User: The target is a DUF192 domain-containing protein from Parasutterella, possibly just one domain of it. How does this 63-residue minibinder sit on it?

Target: MKKTSIALLSALWFSGLCQAADFVTLQFGNKTIKAEVAISAAERQKGLMFRTSMAKDHGMLFIMDGEESACMWMKNTKIPLSVAFIDAFGKIINIEDMEPETTDIHCSRAPAKYALEMNKGWFGALDPAKQYEVKGLPLKSVLTY

Starting design: GELSADDPEAIEELKEMKEALKNPALRKEAEEVYRRLKKAQEEGNVKEARRLMVELIKVINAE

Modelled complex:
Amino acid sequence: MKKTSIALLSALWFSGLCQAADFVTLQFGNKTIKAEVAISAAERQKGLMFRTSMAKDHGMLFIMDGEESACMWMKNTKIPLSVAFIDAFGKIINIEDMEPETTDIHCSRAPAKYALEMNKGWFGALDPAKQYEVKGLPLKSVLTY
Amino acid sequence: GELSADDPEAIEELKEMKEALKNPALRKEAEEVYRRLKKAQEEGNVKEARRLMVELIKVINAE
Repeated sequence: MKKTSIALLSALWFSGLCQAADFVTLQFGNKTIKAEVAISAAERQKGLMFRTSMAKDHGMLFIMDGEESACMWMKNTKIPLSVAFIDAFGKIINIEDMEPETTDIHCSRAPAKYALEMNKGWFGALDPAKQYEVKGLPLKSVLTY
Repeated sequence: GELSADDPEAIEELKEMKEALKNPALRKEAEEVYRRLKKAQEEGNVKEARRLMVELIKVINAE
């Protein structure tokens, strides 16, 4: 039986594949989070679908590819989420709470360059008296080509 | 995740929202935008379909 070759190669190979998702660190004043990045249309459409949980200070950052408002929904999404829509200057446009497994449509009120999905309620920890410029936002050209 | 113009369920959701409009002028406007959205989809014009989808949502939300 050829067990030695399968066991060794499979273990080493899949170790590398477990790190395929890109993460970025984002800063909201003195608070930081780690966000998985969704760049391609397929990645953005899938989003956090089928996930059962997400770490408290983790999220998903969507890099939008249009110049219009961004629109999100909770199809096939089990985690209660809040979304912050973010413009090209890193300013938060609007924040919406989203209920699991719903098809209600949530859009930015102005053109958005990014959308950030966090566990529902996370943005309530921010100081409402501050206008945050989100730091650490990647440019699409740095991430793709 | 992001709403996509090539997701049939997204298109069906928007069709239902359009048909639920009570204002006749907004419903007429939404119907015209929806027609153009379907044409852009049939032509494979992905960018135009996305733009028209966002426009349709704006018309629906005006009510």

Model: All structures and binding outcomes here are computed predictions, not assay results. The binder's opening loop lies along a target strand-and-loop surface, with G1, E2 and L3 making backbone hydrogen bonds to target W73, R44 and C71, respectively. Binder helix 1 covers target W73, K75, T103 and I105, while helix 3 meets target D65, E68, C71 and C107. This is our first working design.

User: The first round is A10→T/V54→I. Binder A10 rests on target W73, and V54 on target E68. Does this leave binding intact?

Model: No, it impairs predicted binding. T10 stays on target W73, but I54 only grazes target C71 and I105, and binder D7 loses its salt bridge to target K75. Either replacement could be responsible.

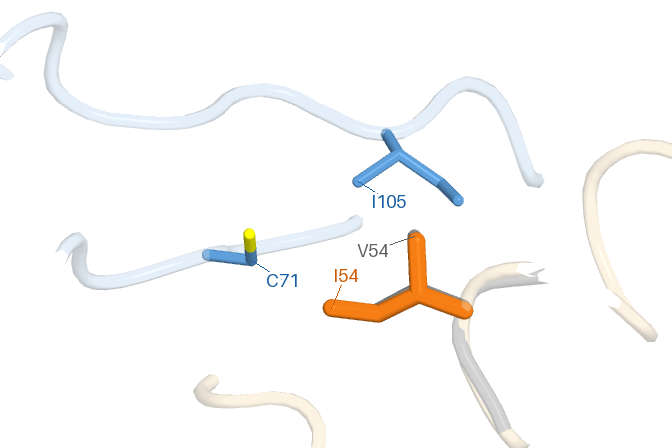
V54→I near target C71 and I105, with the old binder overlaid on the new pose; close-ups show old side chains gray, new ones orange and target residues blue. These views use one predicted model apiece and draw its polar contacts as dashes; only those that persist from model to model count as bonds in the text.

User: Next is E2→H/L3→T/E13→H/K58→F. E2 pairs with target R44, L3 lies against target C71, W73 and I105, E13 hydrogen-bonds to target T103, and K58 brushes target S69. Is this likely to harm binding?

Model: Yes, it is predicted to be very harmful. The opening loop slips by one residue: T3 takes over the backbone bond to target R44, and binder S4 the one to target C71. That shift plausibly costs more than F58 gains against target S69 and C107.

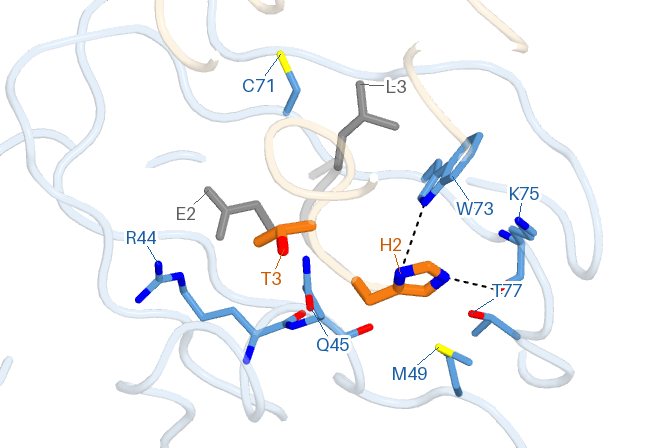
E2→H/L3→T among target R44, Q45, C71 and W73.

User: L3→F/S4→Y/D7→G/E9→A alters that same leucine, S4 beside target Q45, and two acids paired with target K75. Harmful or helpful to the complex?

Model: Very harmful in the prediction, with no reliable placement for the binder. Crowding in the loop or the loss of both acids might contribute.

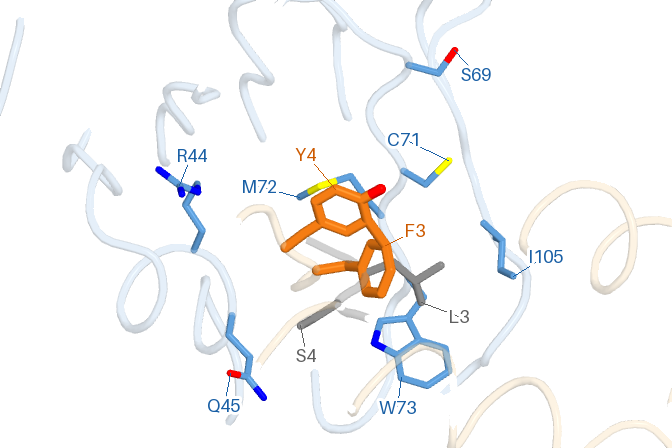
L3→F/S4→Y with target R44, Q45, C71 and W73.

User: In E2→K/D7→T/A10→V/I57→T, the old residues touch target R44, K75, W73 and C71/C107, respectively. How would engagement change?

Model: Predicted engagement weakens sharply, and the binding arrangement becomes uncertain. Lysine near target R44 could be repelled, but four simultaneous replacements obscure the cause.

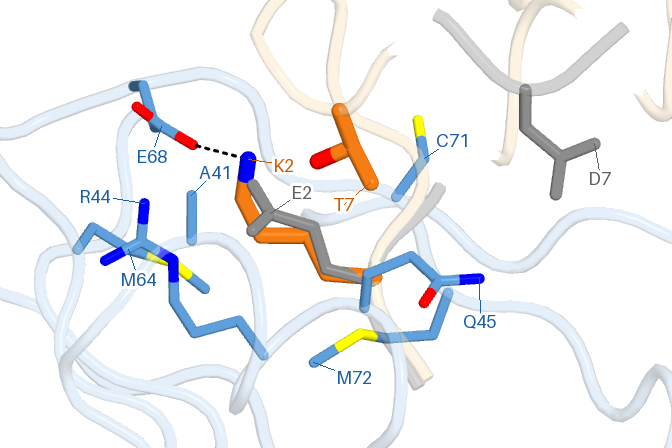
E2→K/D7→T with target R44, Q45 and M64.

User: Quick check on L3→W alone, replacing the leucine against target C71, W73 and I105: gain, loss or wash?

Model: A large predicted loss. W3 keeps those contacts and adds target M72, but binder E2 leaves M72, and binder R50 and V54 leave target E68. The bulky ring probably nudges the binder out of its fit.

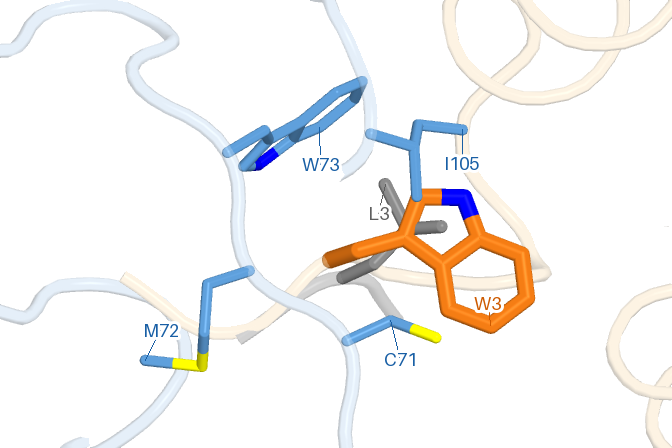
L3→W beside target C71, M72, W73 and I105.

User: Binder N61, in helix 3, has no lasting target contact. Does N61→Q leave binding intact?

Model: Yes, and it improves predicted binding. Q61 hydrogen-bonds to the backbone of target I105, and binder M17 settles against I105 too, although binder D7 and E9 come off target W73. The new bond likely secures the end of helix 3. N61→Q joins the working design.

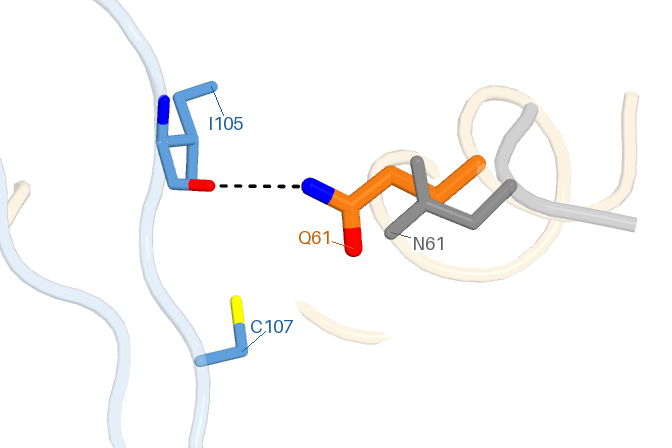
N61→Q near target I105 and C107.

User: Now E2→P/E13→D/K58→I/Q61→N. E2 binds target R44, while the others hydrogen-bond to target T103, S69 and I105, respectively. Is harm likely?

Model: Yes, severe harm is predicted. Proline lacks an amide hydrogen, and P2 loses both the backbone bond and the salt bridge to target R44. D13 trades target T103 for K75, and I58 makes no steady contact. N61 does reach the target I105 backbone here, so the other lost bonds are likelier causes.

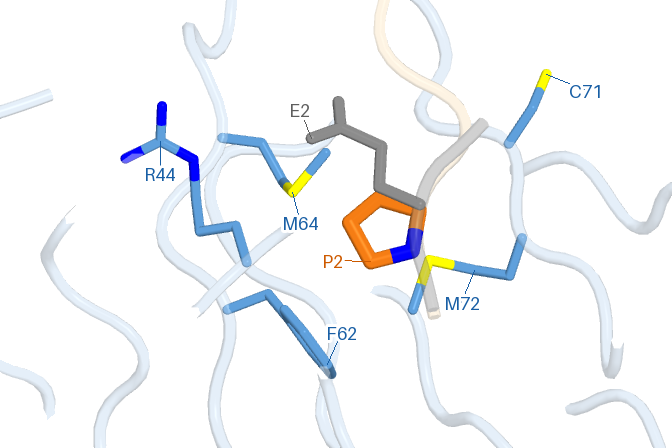
E2→P beside target R44, F62 and M72.

User: A10→R/R50→A changes the alanine on target W73 and the arginine paired with target D65. Harmful or helpful?

Model: Very harmful by prediction, leaving no dependable model of the complex. Arginine may be too large at binder position 10, and A50 cannot form a salt bridge; their effects can't be separated.

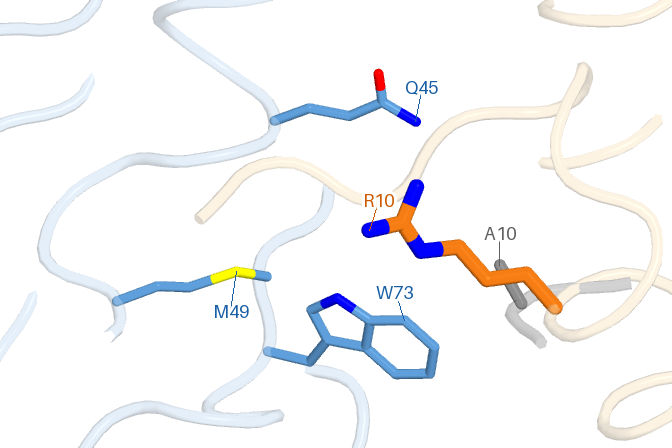
A10→R with target Q45, M49 and W73.

User: How would E2→D/E9→H/E13→Y/Q61→F change engagement? The current residues make polar contacts with target R44, K75, T103 and I105, respectively.

Model: It greatly weakens predicted engagement, and the binder finds no convincing position. Disturbing four polar contacts together may be too much.

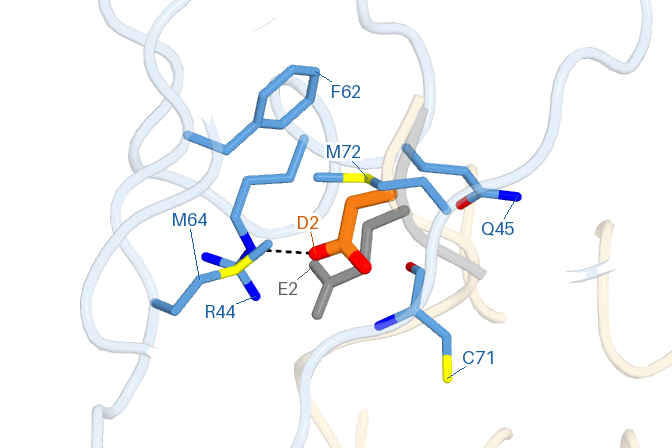
E2→D with target R44, F62, M64 and M72.

User: S4 touches target Q45, and L14 just grazes target I105. Is S4→D/L14→H a gain, loss or wash?

Model: A heavy predicted loss, with the docking left unresolved. Such modest contacts don't explain it, though histidine might disturb the binder's own helix packing.

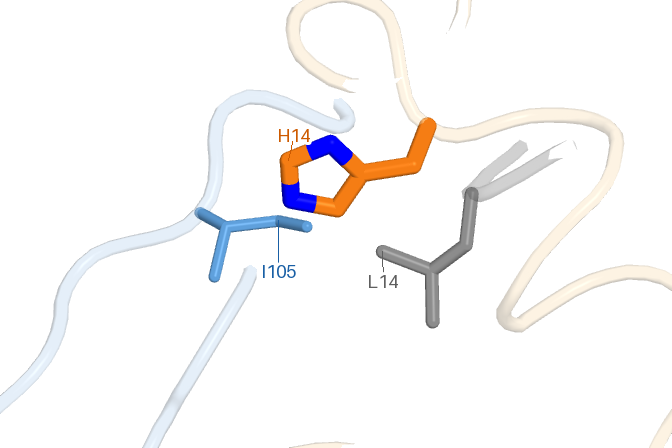
L14→H near target I105, with the variant overlaid on the earlier design's pose.

User: E9 forms a salt bridge with target K75, and A10 sits on target W73. Does E9→D/A10→V leave binding intact?

Model: Yes, and predicted binding improves. D9 keeps the bridge and also nestles against target K75, while binder D7 gives up its own bridge. V10 offers target W73 more nonpolar surface, which may help, although valine also appeared in the much weaker fourth-round variant. Both replacements carry forward, with the credit undivided.

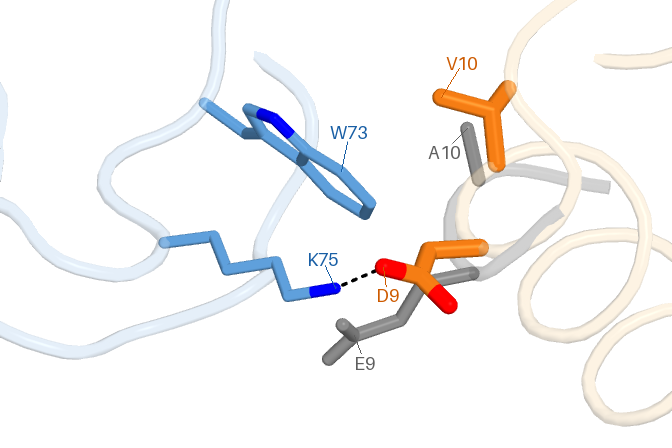
E9→D/A10→V beside target W73 and K75.

User: Q61 hydrogen-bonds to the target I105 backbone. Is Q61→I likely to be harmful?

Model: Yes, the prediction is harmful. Isoleucine's side chain cannot make that bond and finds no stable contact instead. This single replacement supports the value of a polar partner for that backbone.

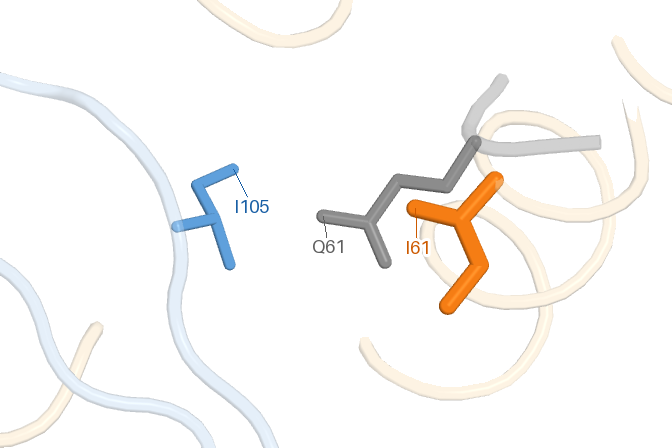
Q61→I near target I105.

User: E2 has a backbone bond and salt bridge with target R44, and lies against target M64 and M72. Is E2→T harmful or helpful?

Model: Harmful, as modelled. T2 keeps the backbone bond, adds another hydrogen bond to the target R44 backbone and touches target F62, but loses the salt bridge. A short, branched side chain may fill this site too poorly to compensate.

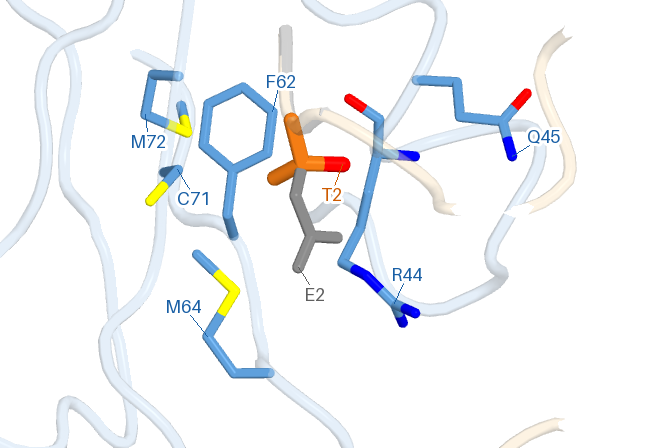
E2→T among target R44, F62, M64 and M72.

User: L3 now lies against target M72, W73 and I105. How would L3→A change engagement?

Model: It weakens predicted engagement. A3 keeps its backbone bond to target C71 and the same neighbors, but presumably buries less surface, and binder S4 lets go of target Q45. With tryptophan also unfavorable, leucine's intermediate size seems to suit the site.

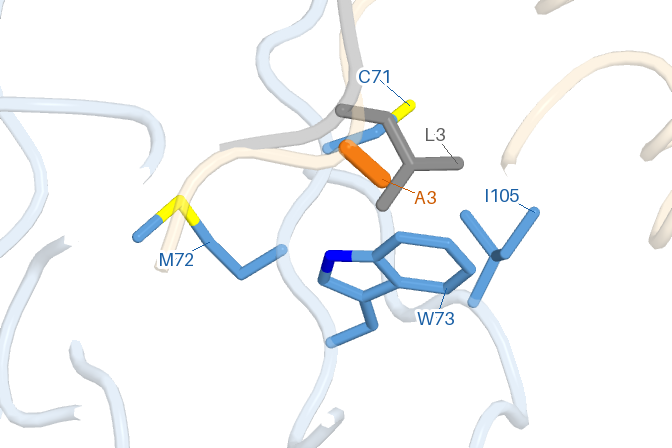
L3→A beside target C71, M72, W73 and I105.

User: Consider E13→Y/L14→M/K47→E/R50→K. E13 hydrogen-bonds to target T103, L14 skims target I105, and binder K47 and R50 pair with target E67 and D65. Gain, loss or wash?

Model: A predicted loss. Y13 lies on target T103 and I105 without the hydrogen bond, M14 remains peripheral, and E47 loses the salt bridge. K50 keeps target D65 but approaches the like-charged target R44. Several of these changes could contribute.

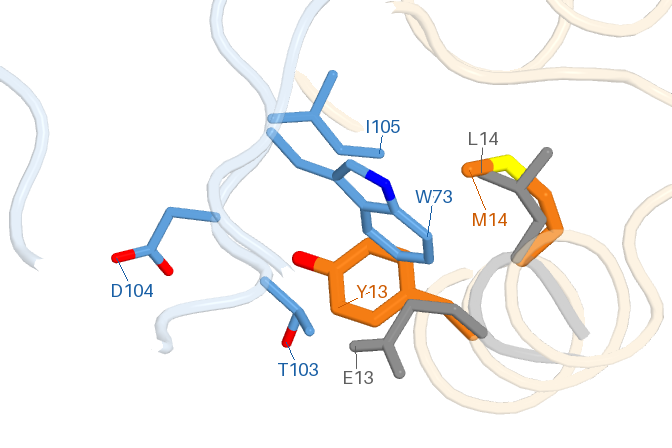
E13→Y/L14→M near target W73, T103 and I105.

User: In E2→L/D7→N/Q41→N/R50→H, E2 pairs with target R44, D7 grazes target W73, Q41 has no regular target contact, and R50 meets target D65 and E68. Does binding stay intact?

Model: Yes, and it is predicted to improve. L2 keeps the backbone bond to target R44 and fits against target F62, M64 and M72, where nonpolar packing may outweigh the lost salt bridge. N7 touches target Q45, H50 hydrogen-bonds to the target S69 backbone, and N41 stays off the interface. Binder D9 loses its bridge to target K75 but gains contact with target W73. All four replacements enter the working design, with none tested alone.

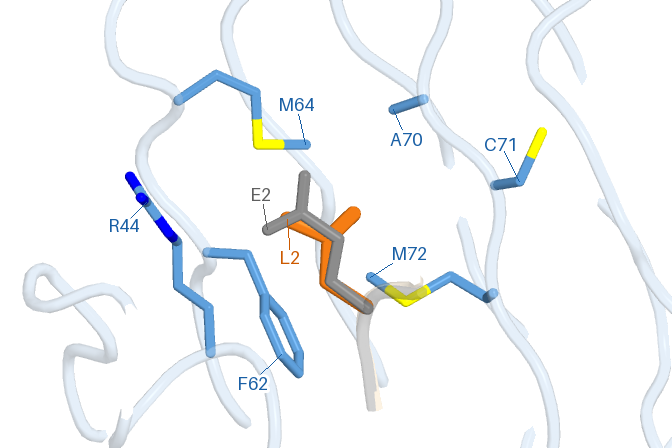
E2→L among target R44, F62, M64 and M72.

User: Which design comes out best overall?

Model: The one carrying E2→L/D7→N/E9→D/A10→V/Q41→N/R50→H/N61→Q. Its predicted binding is far better than the start's, and its interface is modelled with confidence.

Final design: GLLSADNPDVIEELKEMKEALKNPALRKEAEEVYRRLKKANEEGNVKEAHRLMVELIKVIQAE

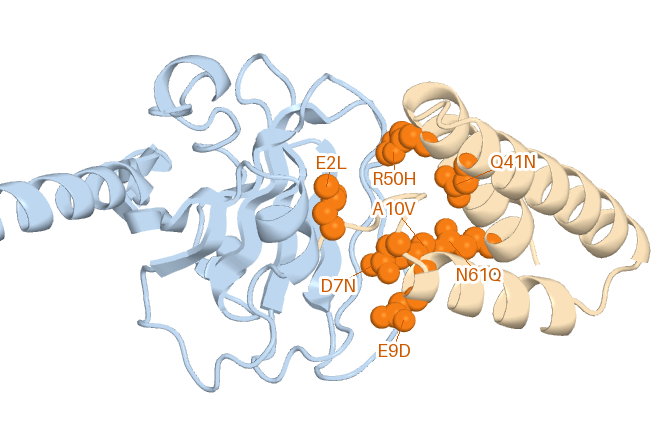
The whole final complex, with the target pale blue, the binder pale orange and side chains that differ from the start as orange spheres.

User: So what does this target want from a binder?

Model: The predictions favor an opening loop whose first three residues hold backbone bonds to target W73, R44 and C71. Leucine suits binder position 3 and, on evidence from a combined change, position 2. In helix 1, the favored design has aspartate at 9 by target K75, valine at 10 on target W73, glutamate at 13 bonding to target T103, and methionine at 17 on target I105. In helix 3, it has nonpolar V54 and I57 against target S69, C71, I105 and C107, flanked by H50 and Q61, which hydrogen-bond to the target backbone.

Single replacements argue against threonine at binder position 2, alanine or tryptophan at 3, and isoleucine at 61. Combined changes also counsel caution with proline or lysine at 2, arginine at 10, and anything that shifts the opening loop out of register.